User: The target is the co-chaperone DjlA N-terminal domain-containing protein from Flavobacteriales.

Target sequence: MKNNLTLIDKLNHIKNLFILGKSDGNLNEKEIQVISDVAKHHQLSAKDVSYILNENTKFEFSLPSSFSDRLALLYDTVLLMVVDLKIHQNEKIICIDLAKKFEFNPQIIDELTEDILSYILEGKECDEVMEYLVKYAHPKSKLN

Starting minibinder: NREGKRKEFIERQLRKRDQYERARKALHAAHGIPDDAPVPESHYDELNKLIIALVLDDDEEEKRRQ

Predicted structure:
């Protein structure tokens, strides 16, 4: 359970999802619903989200610095990519490329992405899986 | 039970349609576009941002009415 995000961190998360979701075309209804649901989960107001999306700040992707924030971004972005039409036979490759873009340790990317795709297919929510995924914060964690 | 799930589905579709139409009308008014014209592709990002804002506003209002 994660409650340490600041308002700015939460708004930047929404901005990042909007930018990444657009990277291969216009967002569709299901993708907008994912972004809206994440914003509602963080209890963000329409005013604050409108502000961050409408460029009174520089509208560009900004990678979070903390491991947990990068994990949450990866999970929500992969969910966004697979929610409807984007799942094909290439979802693992896409997930790996995102993990590289988000600067995760190459030694753990294969296992991390496999776990994320598995949890998404099981319908698990981001908060629910974070306690399991933090094991990847320590590359020499036990694998036994 | 089946009747309740059908009502929920219909209500969700009506809500989505209402949110889309409110966002579209605001977009058209802001740009002087006739109400019966299609949304230009150059404005799809703005439309989507308006939809997100309206979803959040409606959610806040719904929580207050409990």
């Amino acid at each position: 359970m994660k409650n340490n995000l600041t308002l700015i961190d939460k708004l930047n998360h929404i901005k990042n999802l909007f930018i990444l979701g657009k990277s291969d075309g216009n967002l569709n209804e299901k993708e907008i619903q994912v972004i809206s649901d994440v914003a509602k989960h963080h209890q963000l107001s329409a005013k604050d989200v409108s502000y961050i999306l409408n460029e009174n700040t520089k509208f560009e992707f900004s990678l979070p610095s903390s491991f947990s924030d990068r994990l949450a971004l990866l999970y929500d972005t992969v969910l966004l990519m697979v929610v409807d039409l984007k799942i094909h036979q290439n979802e693992k490759i896409i997930c790996i490329d995102l993990a590289k873009k988000f600067e995760f340790n190459p030694q753990i990317i294969d296992e991390l992405t496999e776990d994320i795709l598995s949890y998404i297919l099981e319908g698990k929510e981001c908060d629910e899986v974070m306690e399991y995924l933090v094991k990847y914060a320590h590359p020499k964690s036990k694998l036994n | 039970n089946r009747e309740g799930k059908r009502k929920e589905f219909i209500e969700r579709q009506l809500r989505k349609r209402d949110q889309y139409e409110r966002a579209r009308k605001a977009l058209h008014a802001a740009h002087g576009i006739p109400d019966d014209a299609p949304v230009p592709e150059s404005h799809y990002d703005e439309l989507n941002k308006l939809i997100i804002a309206l979803v959040l506003d409606d959610d806040e209002e719904e929580k207050r009415r409990q």

Model: All structures and effects on binding here are computed, so they are plausible estimates rather than measurements.

User: What does changing the binder's lysine 49 to glutamate, in helix 2, do?

Model: It ranks lower than the starting design, our baseline. Neither is placed reliably on the target, so contacts cannot explain the cost of reversing this charge.

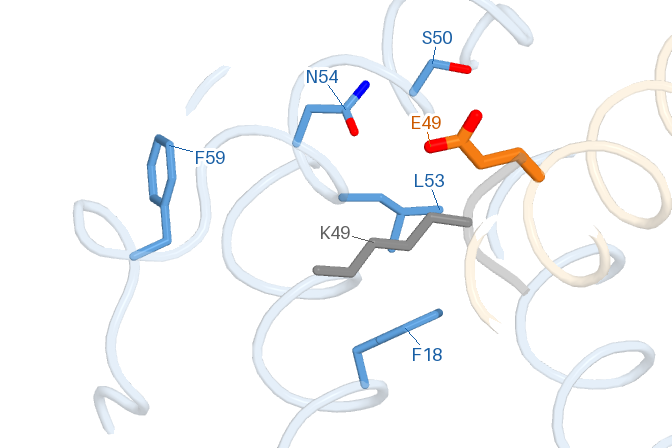
Lysine 49 to glutamate, with the old side chain gray, the new one orange, and target residues including Phe18 and Leu53 blue. Each close-up shows one of several predicted models, with close polar atoms joined by dashes; the text counts only contacts that most of the models share.

User: And leucine 56 to methionine, further along that helix?

Model: This is a poorer predicted binder. Methionine is hydrophobic like leucine but more flexible, and the binder's position stays uncertain.

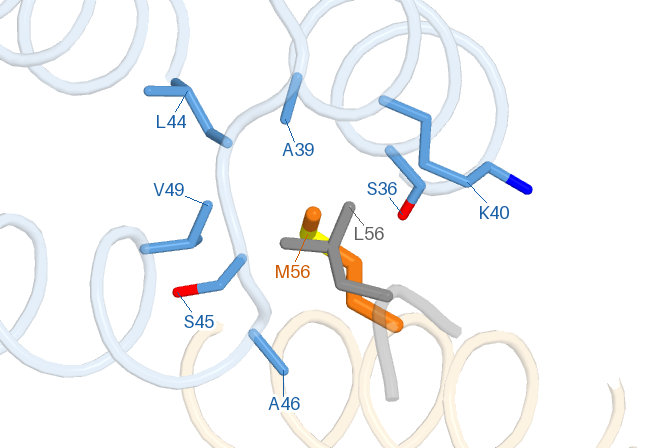
Leucine 56 to methionine, with target Ala39, Lys40, Ala46 and Val49.

User: What about asparagine 48 to phenylalanine, lysine 49 to histidine and alanine 53 to methionine?

Model: Together they are predicted to destabilize the complex. The added rings and bulk on helix 2 yield no dependable docking.

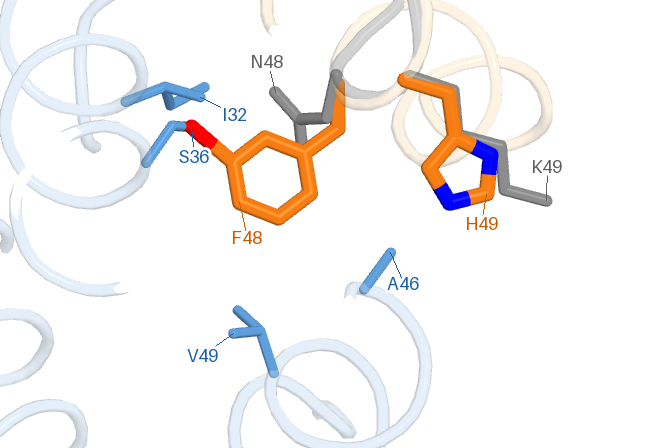
Asparagine 48 to phenylalanine and lysine 49 to histidine, with the old binder overlaid on the new pose by target Ile32 and Ser36.

User: Aspartate 45 to asparagine, also in helix 2?

Model: The variant ranks lower. It removes a negative charge at similar size, but there are no trustworthy contacts to interpret.

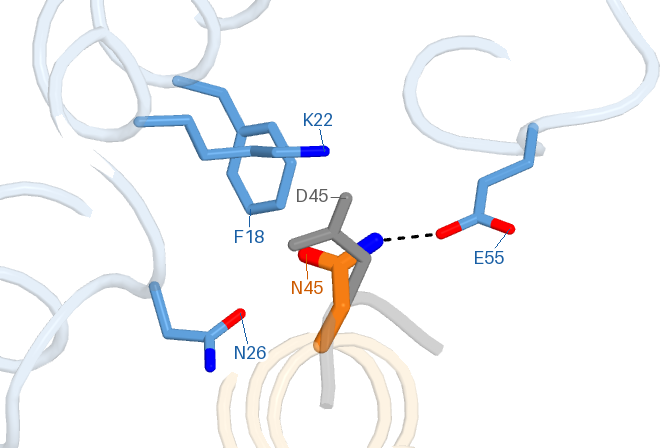
Aspartate 45 to asparagine, with target Phe18, Lys22 and Asn26.

User: How does valine 55 to tyrosine fare?

Model: It makes a poorer predicted binder. With a large aromatic replacing a small branched side chain on helix 2, the interface remains undefined.

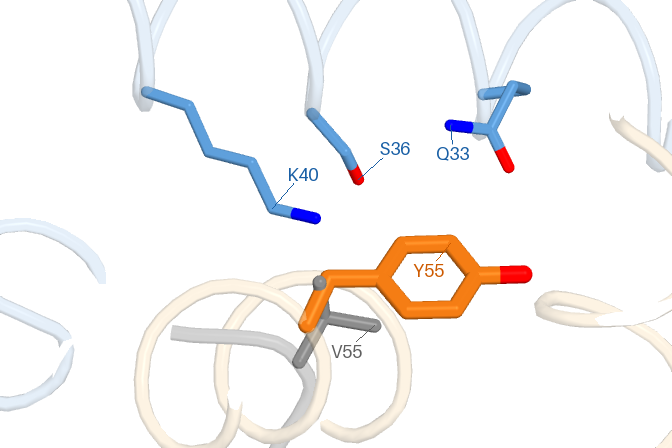
Valine 55 to tyrosine, with target Gln33, Ser36 and Lys40.

User: And lysine 16 to arginine, in helix 1?

Model: It ranks about level with the baseline and is not kept. The positive charge persists, as does the uncertain placement.

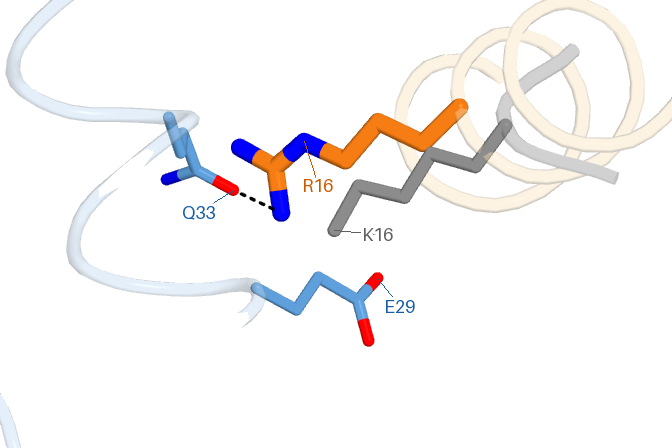
Lysine 16 to arginine, with target Glu29 and Gln33.

User: Isoleucine 51 to methionine, in helix 2?

Model: That is predicted to destabilize the complex. The side chain loses its branching, though the docking is too doubtful to show why that matters.

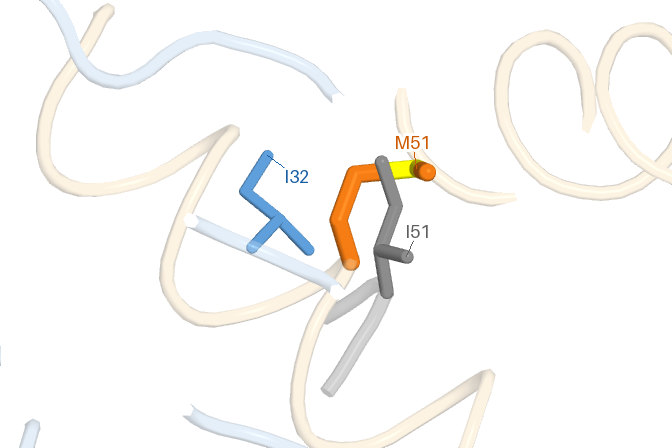
Isoleucine 51 to methionine, with target Ile32.

User: What about its neighbor, isoleucine 52 to asparagine?

Model: It ranks lower. A polar amide may remove useful hydrophobic surface, but no reliable contacts confirm this.

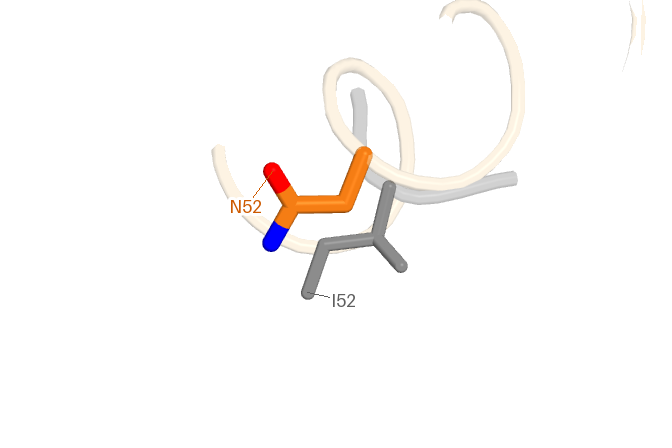
Isoleucine 52 to asparagine, with the old binder superimposed on the new pose.

User: Suppose we combine aspartate 45 to glutamine, asparagine 48 to phenylalanine and leucine 56 to histidine.

Model: The result is a poorer predicted binder. Its placement is unresolved, and no single substitution can be blamed.

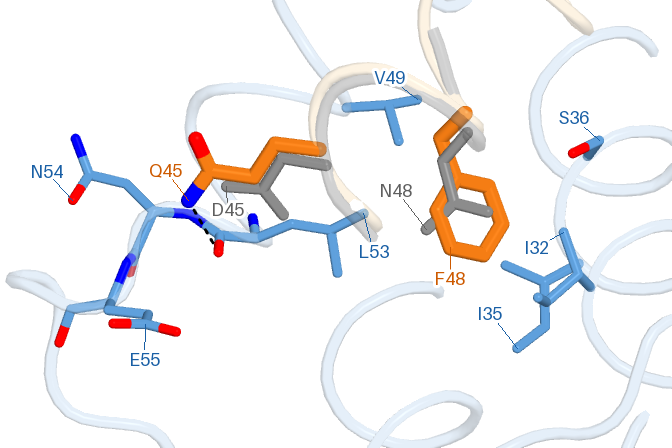
Asparagine 48 to phenylalanine and aspartate 45 to glutamine, with the old binder overlaid on the new pose by target Ile32 and Leu53.

User: And aspartate 45 to phenylalanine, aspartate 59 to asparagine and glutamate 60 to aspartate?

Model: This set ranks lower. Helix 2 becomes less acidic without finding a definite position on the target.

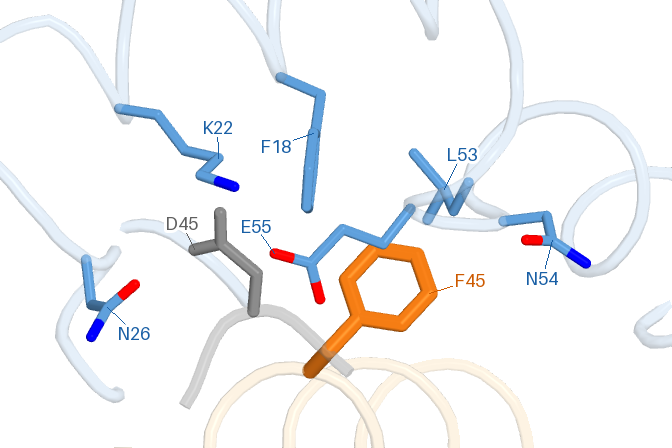
Aspartate 45 to phenylalanine, with target Phe18, Lys22 and Leu53.

User: Valine 55 to asparagine?

Model: It is predicted to destabilize the complex. A hydrophobic side chain turns polar, but the modelled arrangement is too uncertain to supply a reason.

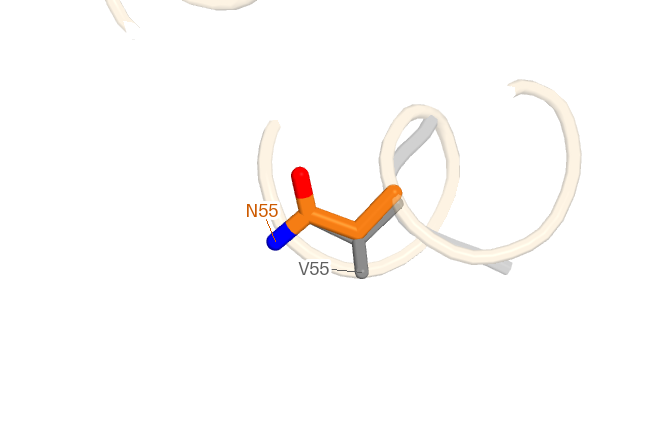
Valine 55 to asparagine, with the old binder laid over the new pose.

User: What about lysine 49 to isoleucine?

Model: It ranks far higher and becomes the baseline. The binder now has a well-defined position, with its Ile49 against target Phe18, Ser50, Leu53 and Asn54. A branched hydrocarbon probably suits the hydrophobic patch formed by Phe18 and Leu53, helping to anchor helix 2.

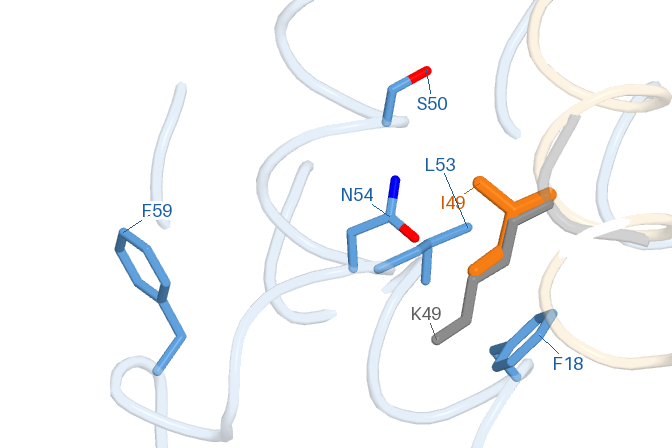
Lysine 49 to isoleucine, with target Phe18, Ser50, Leu53 and Asn54.

User: From there, asparagine 48 to glutamate, isoleucine 49 to alanine and valine 55 to arginine?

Model: This is a far poorer predicted binder. Binder Glu48 gains a salt bridge to target Lys22 and a hydrogen bond to the Leu27 backbone, but loses asparagine's contact with Ile32. Binder Ala49 keeps only target Phe18 and Leu53. Binder Arg55 trades valine's packing against target Ser36 and Lys40 for polar bonds to Glu29 and Gln33. The new polar links apparently fail to repay the lost packing.

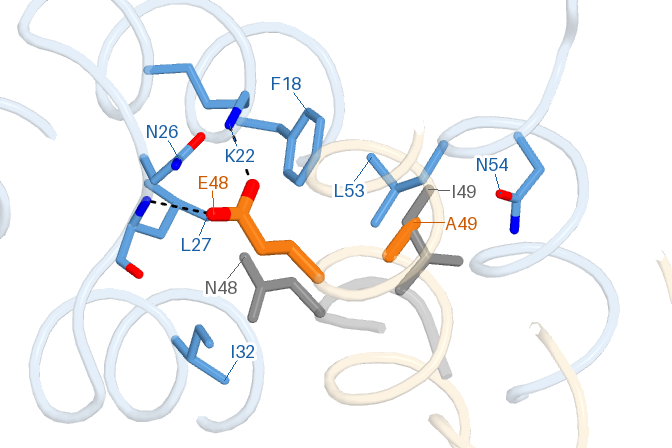
Asparagine 48 to glutamate and isoleucine 49 to alanine, with target Phe18, Lys22 and Leu53.

User: How about lysine 16 to phenylalanine, isoleucine 49 to lysine and valine 55 to isoleucine?

Model: The combination is predicted to stabilize the complex and becomes the baseline. Where binder Lys16 only grazes target Glu29 and Gln33, Phe16 rests against Glu29 and Ile32. The restored Lys49 lies along target Phe18 and Leu53, hydrogen bonding to the latter's backbone, while binder Ile55 keeps target Ser36 but loses Lys40.

Elsewhere, binder Arg12 gains bonds to target Gln33 and Asp37, and binder Asn48 to target Asn26. Closer engagement of helix 1 may outweigh giving up Ile49, though the substitutions share the credit.

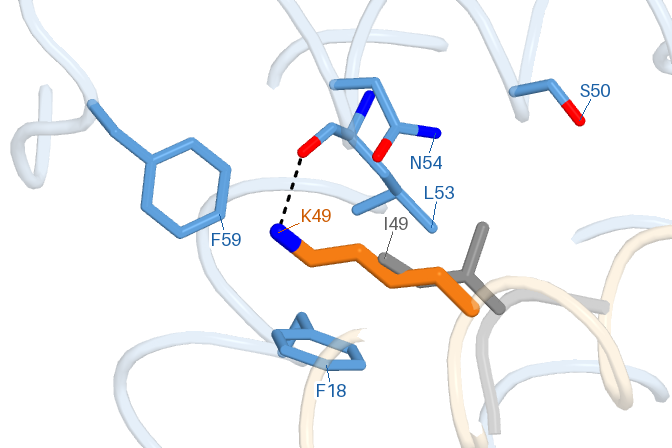
Isoleucine 49 to lysine, with target Phe18, Leu53 and Phe59.

User: And glutamine 13 to phenylalanine, phenylalanine 16 to lysine and asparagine 48 to alanine?

Model: That variant ranks far lower. On helix 1, Phe13 loses glutamine's hydrogen bond to target Glu29, Lys16 hardly reaches the surface the ring covers, and Arg12 loses its bonds. Binder Ala48 still touches target Phe18 and Ile32 but cannot hydrogen bond to Asn26. Both helices seem to lose support.

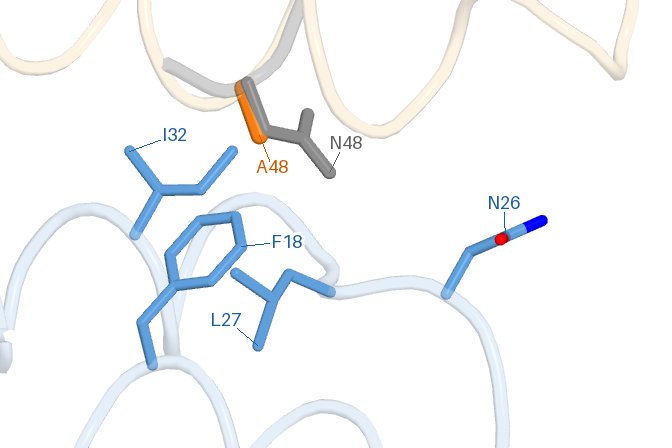
Asparagine 48 to alanine, with target Phe18, Asn26 and Ile32.

User: What of glutamine 13 to arginine, proline 38 to aspartate and aspartate 57 to alanine?

Model: They give a better predicted binder, which becomes the baseline. Binder Arg13 replaces a hydrogen bond to target Glu29 with packing and a salt bridge, and binder Ile52 gains target Leu53. Binder position 38, in a loop, makes no lasting contact either way, while Ala57 on helix 2 retains little of aspartate's contact with target Ala46. The charge pairing is a plausible cause, but it is not isolated.

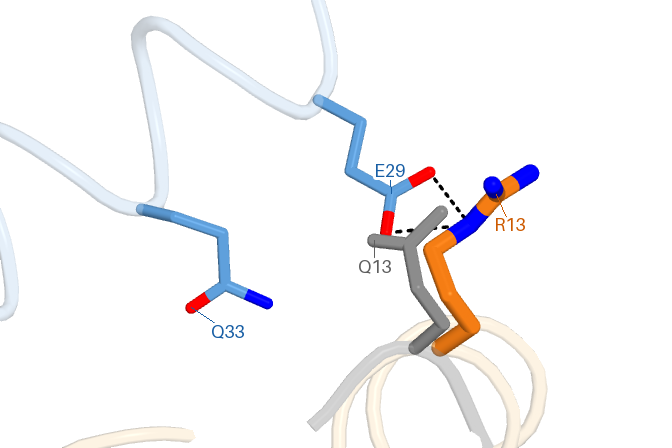
Glutamine 13 to arginine, with target Glu29 and Gln33.

User: Arginine 13 to leucine, phenylalanine 16 to tyrosine and asparagine 48 to histidine?

Model: These are predicted to destabilize the complex greatly, and the binder no longer docks reliably. Leucine cannot form the salt bridge to target Glu29, tyrosine adds a hydroxyl to the ring that meets target Ile32, and histidine may fit poorly by target Asn26. Any of these could contribute.

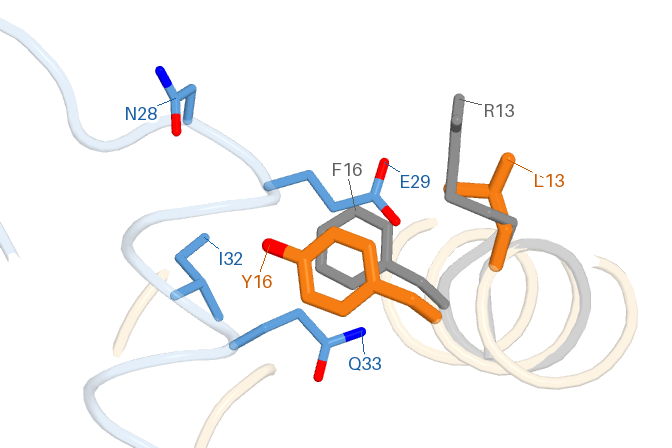
Phenylalanine 16 to tyrosine and arginine 13 to leucine, with the variant overlaid on the earlier pose by target Glu29 and Ile32.

User: And phenylalanine 16 to lysine, alanine 29 to lysine and isoleucine 55 to valine?

Model: This ranks far lower. Binder Lys16 forms a salt bridge with target Glu29 but gives up the ring's packing, and binder Arg12 and Asn48 lose hydrogen bonds. Binder Val55 regains target Lys40, and binder Ile52 picks up target Ile32 and Ile35. The binder's own position 29, in helix 1, has no stable contact before or after. The added salt bridge seems a poor substitute for aromatic packing.

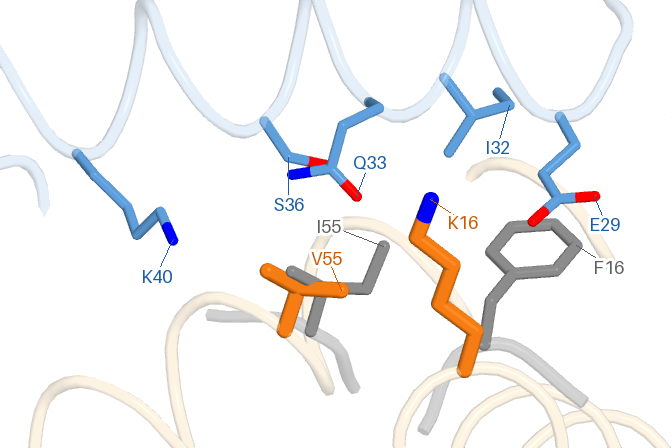
Isoleucine 55 to valine and phenylalanine 16 to lysine, with target Glu29, Ile32, Ser36 and Lys40.

User: Which design ranks highest overall?

Model: The one carrying Arg13, Phe16, Asp38, Ile55 and Ala57. It is a far better predicted binder than the start, with a confidently modelled interface.

Its sequence: NREGKRKEFIERRLRFRDQYERARKALHAAHGIPDDADVPESHYDELNKLIIALILADDEEEKRRQ

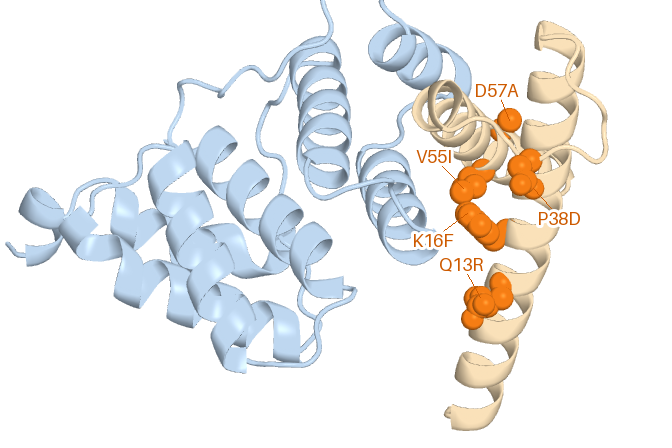
The whole complex, with the target pale blue, the binder pale orange and side chains differing from the start as orange spheres.

User: What does this target want from a binder?

Model: The predictions favor hydrophobic packing from helix 2: Ile51 against target Ile32, Ile52 against target Phe18 and Leu53, Ile55 against target Ser36, and Leu56 against target Ala39, Ala46 and Val49. Binder position 49 appears to need hydrocarbon over target Phe18 and Leu53. Isoleucine there gives a large predicted gain alone, while lysine serves alongside Phe16 and Ile55.

They also favor polar partners around that core: binder Asp45 for target Lys22, and binder Asn48 for target Asn26. On helix 1, they favor Arg12 and Arg13 facing target Asp37 and Glu29, with Phe16 covering target Ile32.

They disfavor glutamate at binder position 49, methionine at 51 or 56, asparagine at 45, 52 or 55, and tyrosine at 55, although those comparisons lack reliable structures. Every variant replacing Phe16 or Asn48 also ranks lower, always alongside other substitutions, so keeping both is the cautious choice.